Side-chain choices in a minibinder against a gluconate 2-dehydrogenase subunit 3 family protein

The starting design was a minibinder of 77 residues: MSLKFNGKLTKKEKKFYKDLLDFLEKNFEISKKEKREFKEIRKFLDNADKLYPNPKIRKYQHKKYVKILIRTILRKL

Its target was a gluconate 2-dehydrogenase subunit 3 family protein from Acidobacteriota: MQRREALKLLAGAAAMPLLSHSAFGLFRQVHEQLPTSPALKTLNPHQDATVTTLAEIIIPQTDTPGAKEARVNEFIDVIVSEWYDAQERSIFLKGLADLDARCRDLFAHDFVDCAAKQQVQIVTELDEGLTRIREAAVPGTTRKLHRLNPEEVNFFYMMKQLTLVGYYTSEEGSEEELHYEIIPSAHGGCTPIDKKGSET

Modelled complex:
């Protein structure tokens, strides 16, 4: 299950929604801004397409909605516009440009114009780079020919966290979690019961 | 519990933000900068009207502190 795979990065945080109703509620309120601000505030159409494509690779549609249907791109636009500081906004927007530059070097196209397998390859490499940095105390596990730089990994970390938070605090993503919580035996536990596995 | 700030913190809103700060301090490693920011936020939650009698400044400070909280959560998760 691709959704559950994404939740494993938040596995410790899966119990945290019980302990931090405030954190979940805070991001739910960001989603409530989306109906009142349908136009993009910061992302241009190309950047929006890049973000939408990245988010859908991270949380693809399966038998349940993916990140695109959950309007994760619009959630990200609000965070970048209203809630990031200038430095964070600059890092994120530069990261989108750097992704395109990398894709042009590797595949002769901007990210959104690459073949789907090439897009998945780049996202996989970024995610592996992120994993290596989070495991920095394990020498000998780092052996990548592409030599990702720290700024690319930092951008992808931001993108992945925004996607995960945006999805699981959306109506679409949270309804899957709330559906399990509403089952009569739920008592204040927010930890979802594992329902399905699926692979991407 | 609301990103909208109507000029005065309710008892419910103060509890909401205090619980969030407690959660972050209990579950994550908190830097020196983050400790200073959290201390400022707690002081604001208790004393907003006294510290910032001008409602425009108070609304600005509230948004500043919500930004800090949103950004901190995103960095820690």

All structures and binding effects described here were computed, not measured.

Binder helix 1 laid Phe16, Leu20 and Phe23 against the target stretch from Leu19 to Leu26. Helix 3 gathered Lys63, Val66, Lys67 and Ile70 around target Trp83, and placed Ile70, Ile73 and Leu74 against target Phe27. Binder Lys63 and Arg71 formed salt bridges with target Glu82 and Glu88, respectively, while Leu3 reached target Gln29 and Trp83 from a loop. Each candidate below altered the binder, beginning from the best design so far.

1. Phe16Tyr added a hydroxyl to a helix 1 ring that rested on target Ser22 and Leu26. The predicted outcome was essentially no change, and Phe16 stayed. Tyrosine hydrogen-bonded to the backbone of both residues, and in a shifted pose binder Leu3 reached target Gln33, but binder Arg75 lost its backbone hydrogen bond to target Tyr157. Gains and losses may have cancelled.

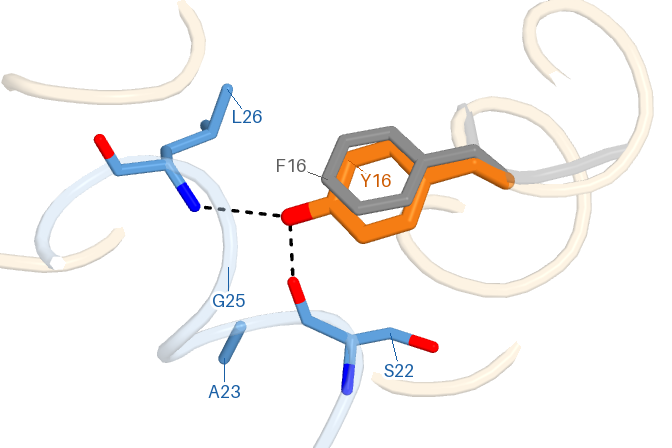
Phe16Tyr beside target Ser22, Ala23, Gly25 and Leu26, with the old side chain gray, the new one orange and target residues blue. Throughout, dashed lines are the polar contacts of just the one model drawn; the text goes by what most predictions agree on, which may be fewer bonds.

2. Leu20Phe enlarged a helix 1 side chain lying against target Ser22 and Ala23. With this substitution, engagement was expected to be impaired. The ring also reached target Leu26, but binder Ile73 came away from target Ala23, suggesting that the extra bulk disturbed neighboring packing.

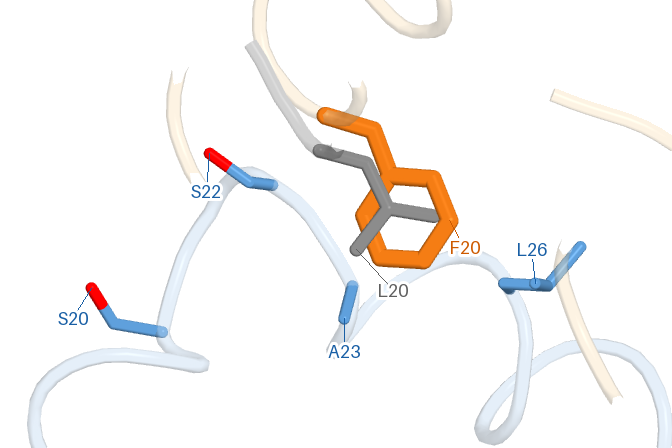
Leu20Phe with target Ser20, Ser22, Ala23 and Leu26.

3. Ser2His replaced a loop residue that only grazed target Gln29. It made for a worse predicted binder. His2 formed a backbone hydrogen bond to Gln29, so the contacts did not explain the decline.

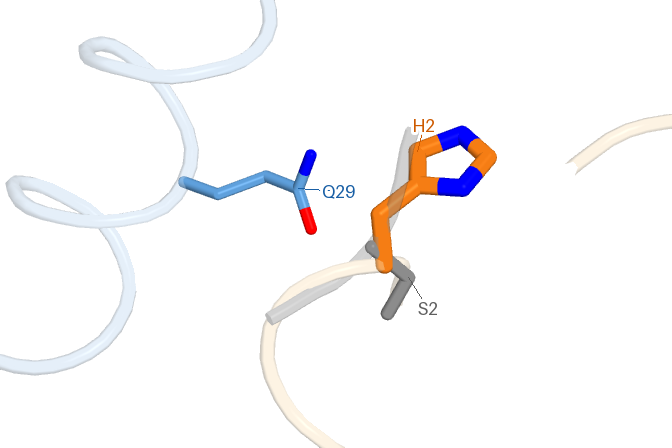
Ser2His near target Gln29.

4. Ile73Thr put a smaller, more polar residue where helix 3 met target Ala23 and Phe27. Compared with the starting design, it was predicted to be better, and it became the best design so far. Threonine kept only the Phe27 contact, and binder Ile70 lost touch with that ring. A compact side chain may have fitted more easily, although lost contacts alone could not account for a gain.

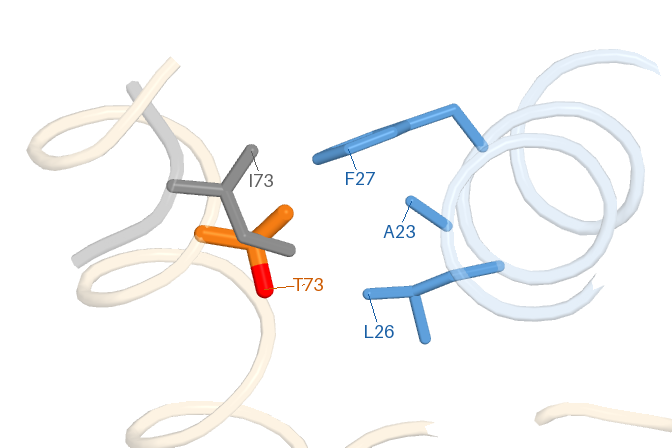
Ile73Thr with target Ala23, Leu26 and Phe27.

5. Asp19Glu lengthened an acidic helix 1 residue that brushed target Ser22. Computed affinity roughly matched the best design so far, and Asp19 was retained. The pose shifted, yet glutamate remained just as marginal, probably because this position lay at the rim of the interface.

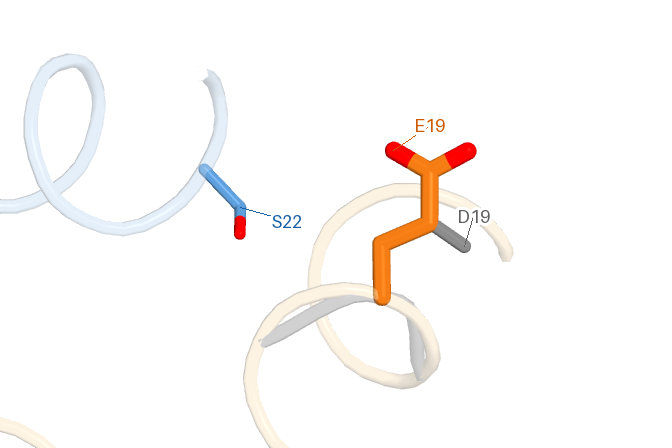
Asp19Glu near target Ser22, with the old binder laid onto the new pose.

6. Phe16Ile and Ile70Pro came together. Phe16 had contacted target Ser22, Gly25 and Leu26, and Ile70 had contacted target Leu26 and Trp83. Predicted engagement waned sharply, and no reliable pose emerged. Proline lacks the backbone amide hydrogen that a helix uses and may have disrupted helix 3, but neither substitution was tested alone.

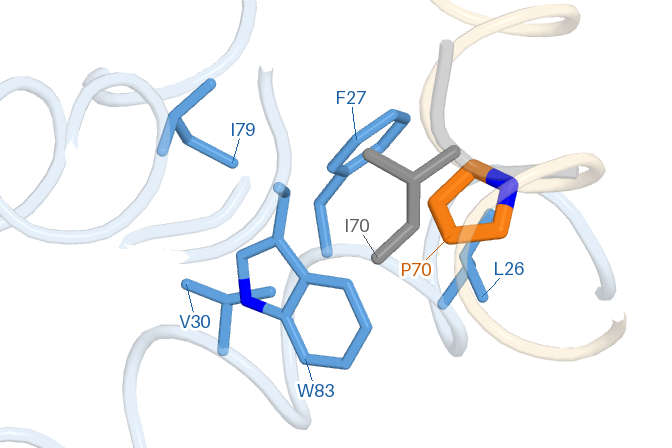
Ile70Pro laid onto the earlier design's pose, with target Leu26, Phe27 and Trp83.

7. Lys76Tyr changed a residue at the end of helix 3 that had no consistent target partner. The modelled outcome was a loss. Tyrosine found target Arg147, while binder Leu77 let go of target Leu19. The new contact perhaps cost a more useful hydrophobic one.

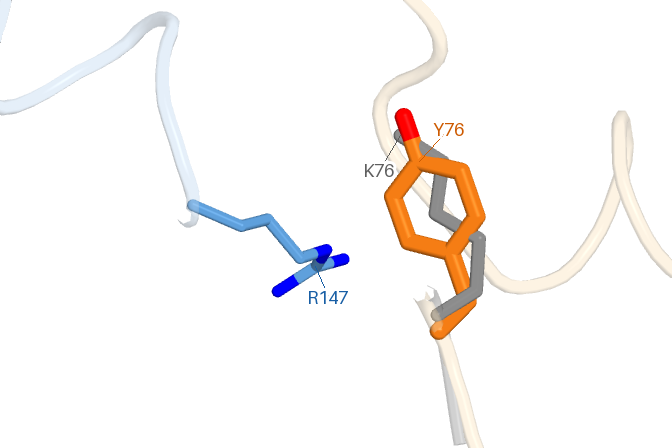
Lys76Tyr and target Arg147, with the old binder superimposed on the new pose.

8. Lys63Ala shortened a helix 3 side chain that lay against target Trp83. Engagement was expected to be severely impaired, and the binder could not be placed with confidence. Lysine has a long hydrocarbon stem that can cover an aromatic ring, and alanine was probably too short to do the same.

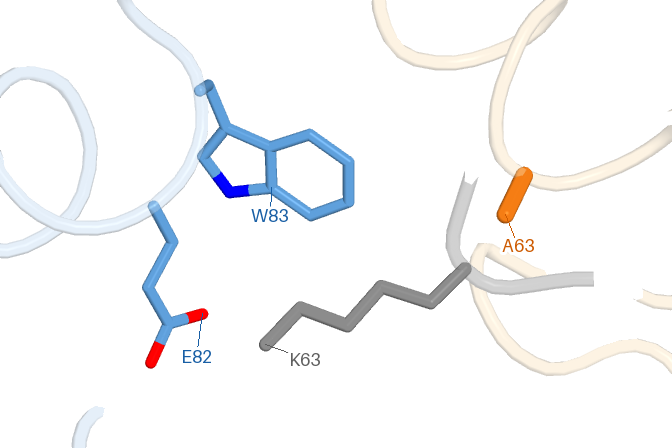
Lys63Ala with target Glu82 and Trp83.

9. Leu20Thr introduced a small polar residue where leucine now touched target Ser22, Ala23 and Leu26. The prediction was a worse binder. Threonine hydrogen-bonded to Ser22 and kept Ala23 but lost Leu26, while binder Ile70 regained target Phe27. Together with Leu20Phe, this suggested that the site preferred a medium-sized aliphatic group to either a ring or added hydrogen bonds.

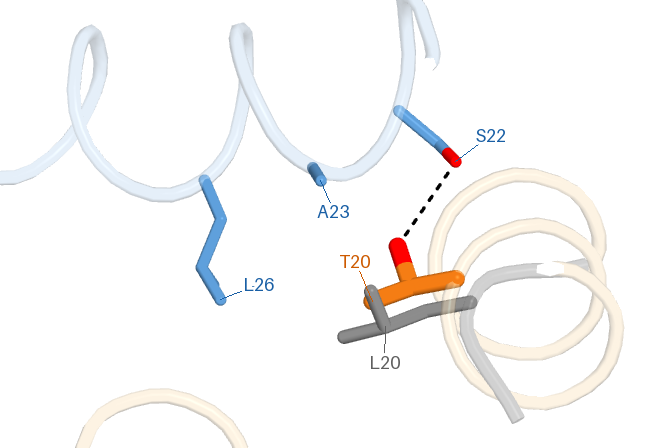
Leu20Thr with target Ser22, Ala23 and Leu26.

10. Ile70Leu moved the branch point of a helix 3 side chain seated against target Leu26 and Trp83. Relative to the best design so far, the computed result was far worse. Leucine kept both partners and added target Phe27 and Ile79, but binder Lys63 lost its contact with Trp83. Shape apparently mattered more than the number of neighbors, and the lost Lys63 contact may have contributed.

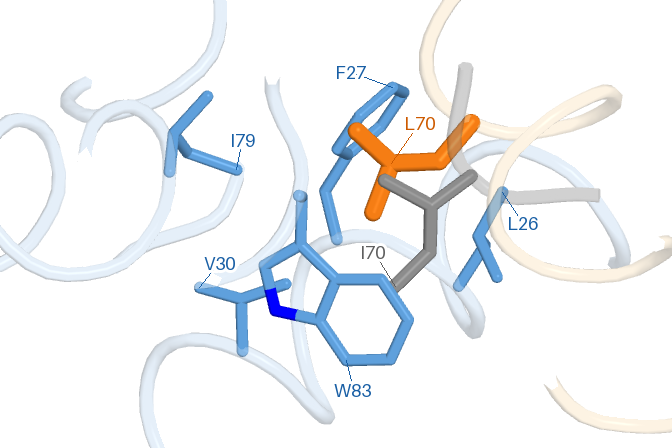
Ile70Leu among target Leu26, Phe27, Val30, Ile79 and Trp83.

11. Thr73Lys placed a long, charged residue where threonine leaned on target Phe27. Predicted affinity decreased greatly, leaving no dependable pose to inspect. A site that favored threonine over isoleucine plausibly had little room for lysine, or little tolerance for its charge.

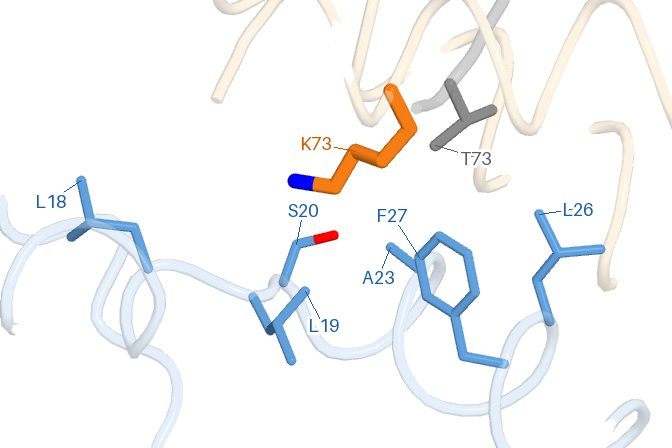
Thr73Lys with target Leu19, Ala23, Leu26 and Phe27.

12. Leu3Ile and Lys63His were paired. Loop residue Leu3 had touched target Gln29, Val30 and Trp83, with a backbone hydrogen bond to Gln29, and Lys63 had also touched Trp83. Modelled engagement strengthened, and both substitutions were carried forward. Ile3 kept only the packing against Gln29 and Trp83, and His63 lay against Trp83. The histidine ring may have suited the tryptophan, but the gain could not be assigned to either substitution.

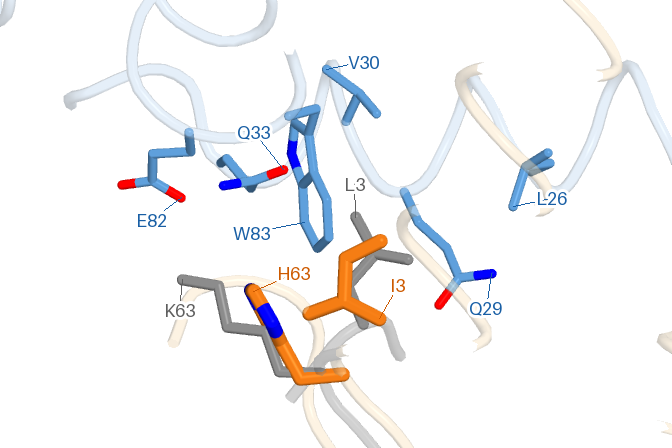
Leu3Ile and Lys63His with target Gln29, Val30, Glu82 and Trp83.

13. Ser2Lys and Leu77Glu added charges at opposite ends of the binder. Ser2 had by now formed a hydrogen bond to target Glu82, and Leu77 rested on target Leu19. The predicted outcome was a large loss, with no trustworthy pose. Removing the serine hydroxyl, putting an acid beside a hydrophobic patch, or both could have been responsible.

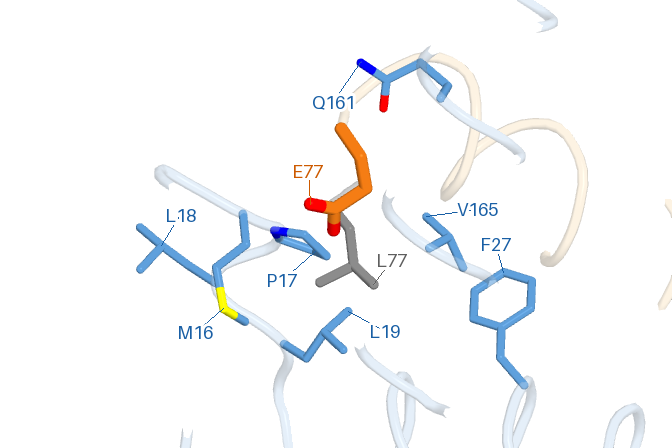
Leu77Glu with target Leu18, Leu19, Phe27, Gln161 and Val165.

14. Phe23Val in helix 1 accompanied Leu69Lys in helix 3. Phe23 had only skimmed target Leu18 and Leu19, and Leu69 had lightly met target Leu26. With this pair, engagement was expected to suffer badly, and the binder's placement became uncertain. Such faint contacts did not explain the result, though either substitution might have weakened the binder's own hydrophobic core.

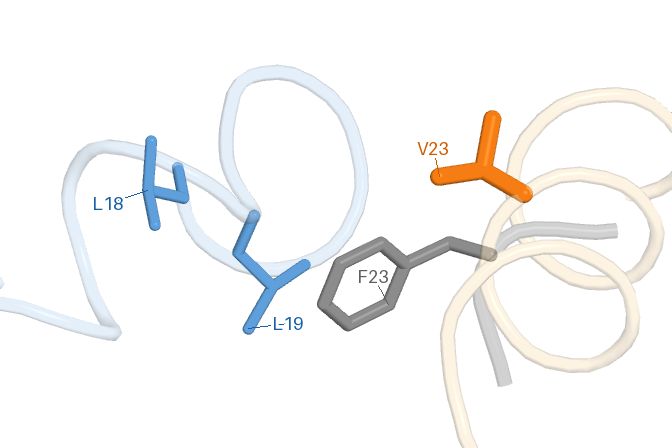
Phe23Val laid onto the earlier design's pose, near target Leu18 and Leu19.

15. Val66Asn exchanged a hydrophobic helix 3 contact with target Trp83 for an amide. It made for a poorer modelled binder. Asparagine still touched Trp83, and binder Leu20 picked up target Leu26. The likely cost was stripping water from a polar group without supplying a hydrogen-bond partner.

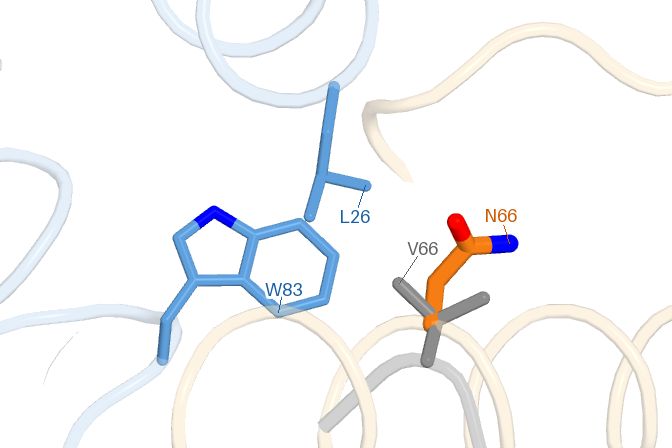
Val66Asn with target Leu26 and Trp83.

16. Phe16Leu removed the helix 1 ring that contacted target Ser22, Gly25 and Leu26, at a residue with a backbone hydrogen bond to Ser22. This candidate was predicted to be better and became the best design so far. Leucine kept only the packing against Ser22 and Gly25, and binder Arg75 lost its backbone hydrogen bond to target Tyr157. However, binder Ile3 reached target Gln33, binder Tyr17 hydrogen-bonded to target Gln29, and binder Leu20 met target Leu26. The smaller side chain may have let its neighbors settle closer.

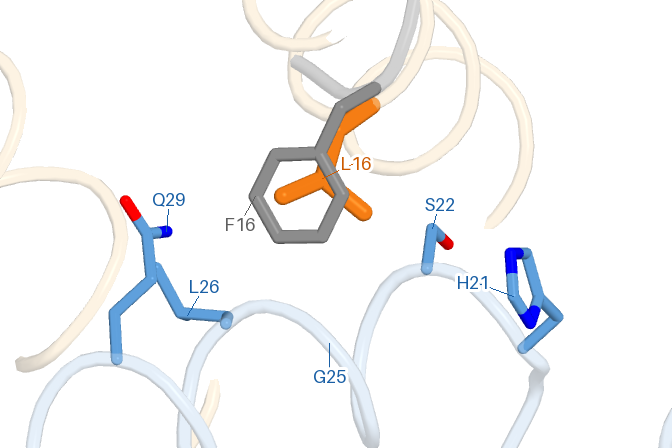
Phe16Leu with target Ser22, Gly25, Leu26 and Gln29, the old binder laid onto the new pose.

17. Glu13Lys reversed a helix 1 charge at the fringe of target Gln29. Expected affinity was about level with the best design so far, and Glu13 stayed. Lysine made equally slight contact, suggesting that the sign of the charge mattered little here.

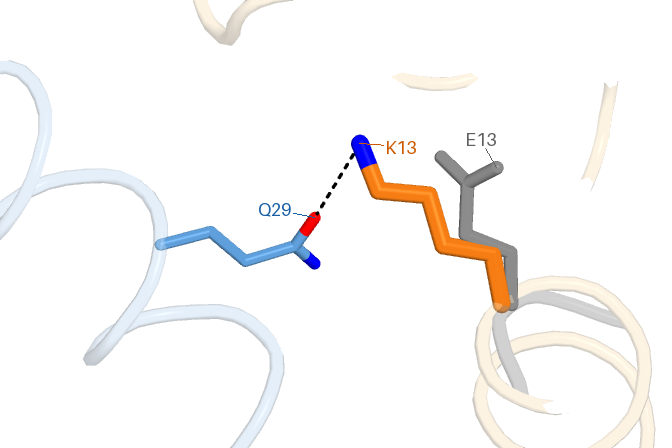
Glu13Lys near target Gln29.

The best design overall was candidate 16, which carried Leu3Ile, Phe16Leu, Lys63His and Ile73Thr. It was predicted to be far better than the start, with a confidently modelled interface. Its sequence was: MSIKFNGKLTKKEKKLYKDLLDFLEKNFEISKKEKREFKEIRKFLDNADKLYPNPKIRKYQHHKYVKILIRTTLRKL

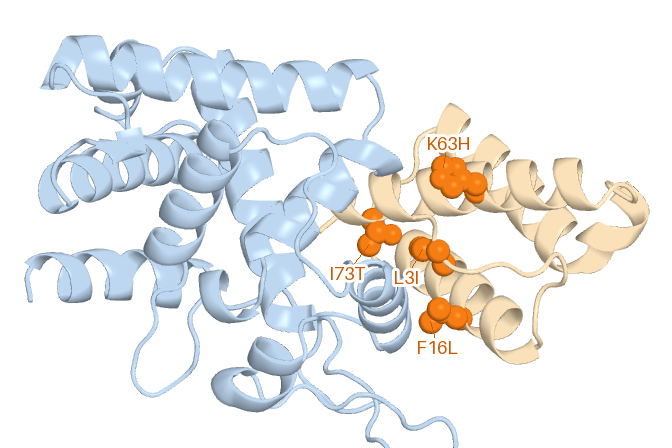
The final complex, with the target pale blue, the binder pale orange and side chains that differ from the start as orange spheres.

The predictions favored a binder that enclosed target Trp83 and covered the hydrophobic surface around target Leu26 and Phe27. Around the tryptophan, this meant isoleucine at binder position 70, nonpolar valine at 66, and a side chain at 63 large enough to reach the ring, with His63 and Ile3 doing best as a pair. Beside Phe27, compact threonine was preferred at binder position 73, and helix 1 did best with leucines at 16 and 20. Binder Leu74 against target Phe27, Leu162 and Val165, and binder Arg71 bridging to target Asp85 and Glu88, also belonged to the final interface but were never varied. Binder Ser2 and His63 supplied hydrogen bonds to target Glu82.

The predictions disfavored alanine at binder position 63, asparagine at 66, leucine at 70, lysine at 73, and either phenylalanine or threonine at 20, as well as histidine at 2 and tyrosine at 76. Proline within helix 3 and charges replacing Leu69 or Leu77 were suspect, although they appeared only in pairs. Across these candidates, a side chain's fit with its neighbors seemed a better guide than the contacts it added.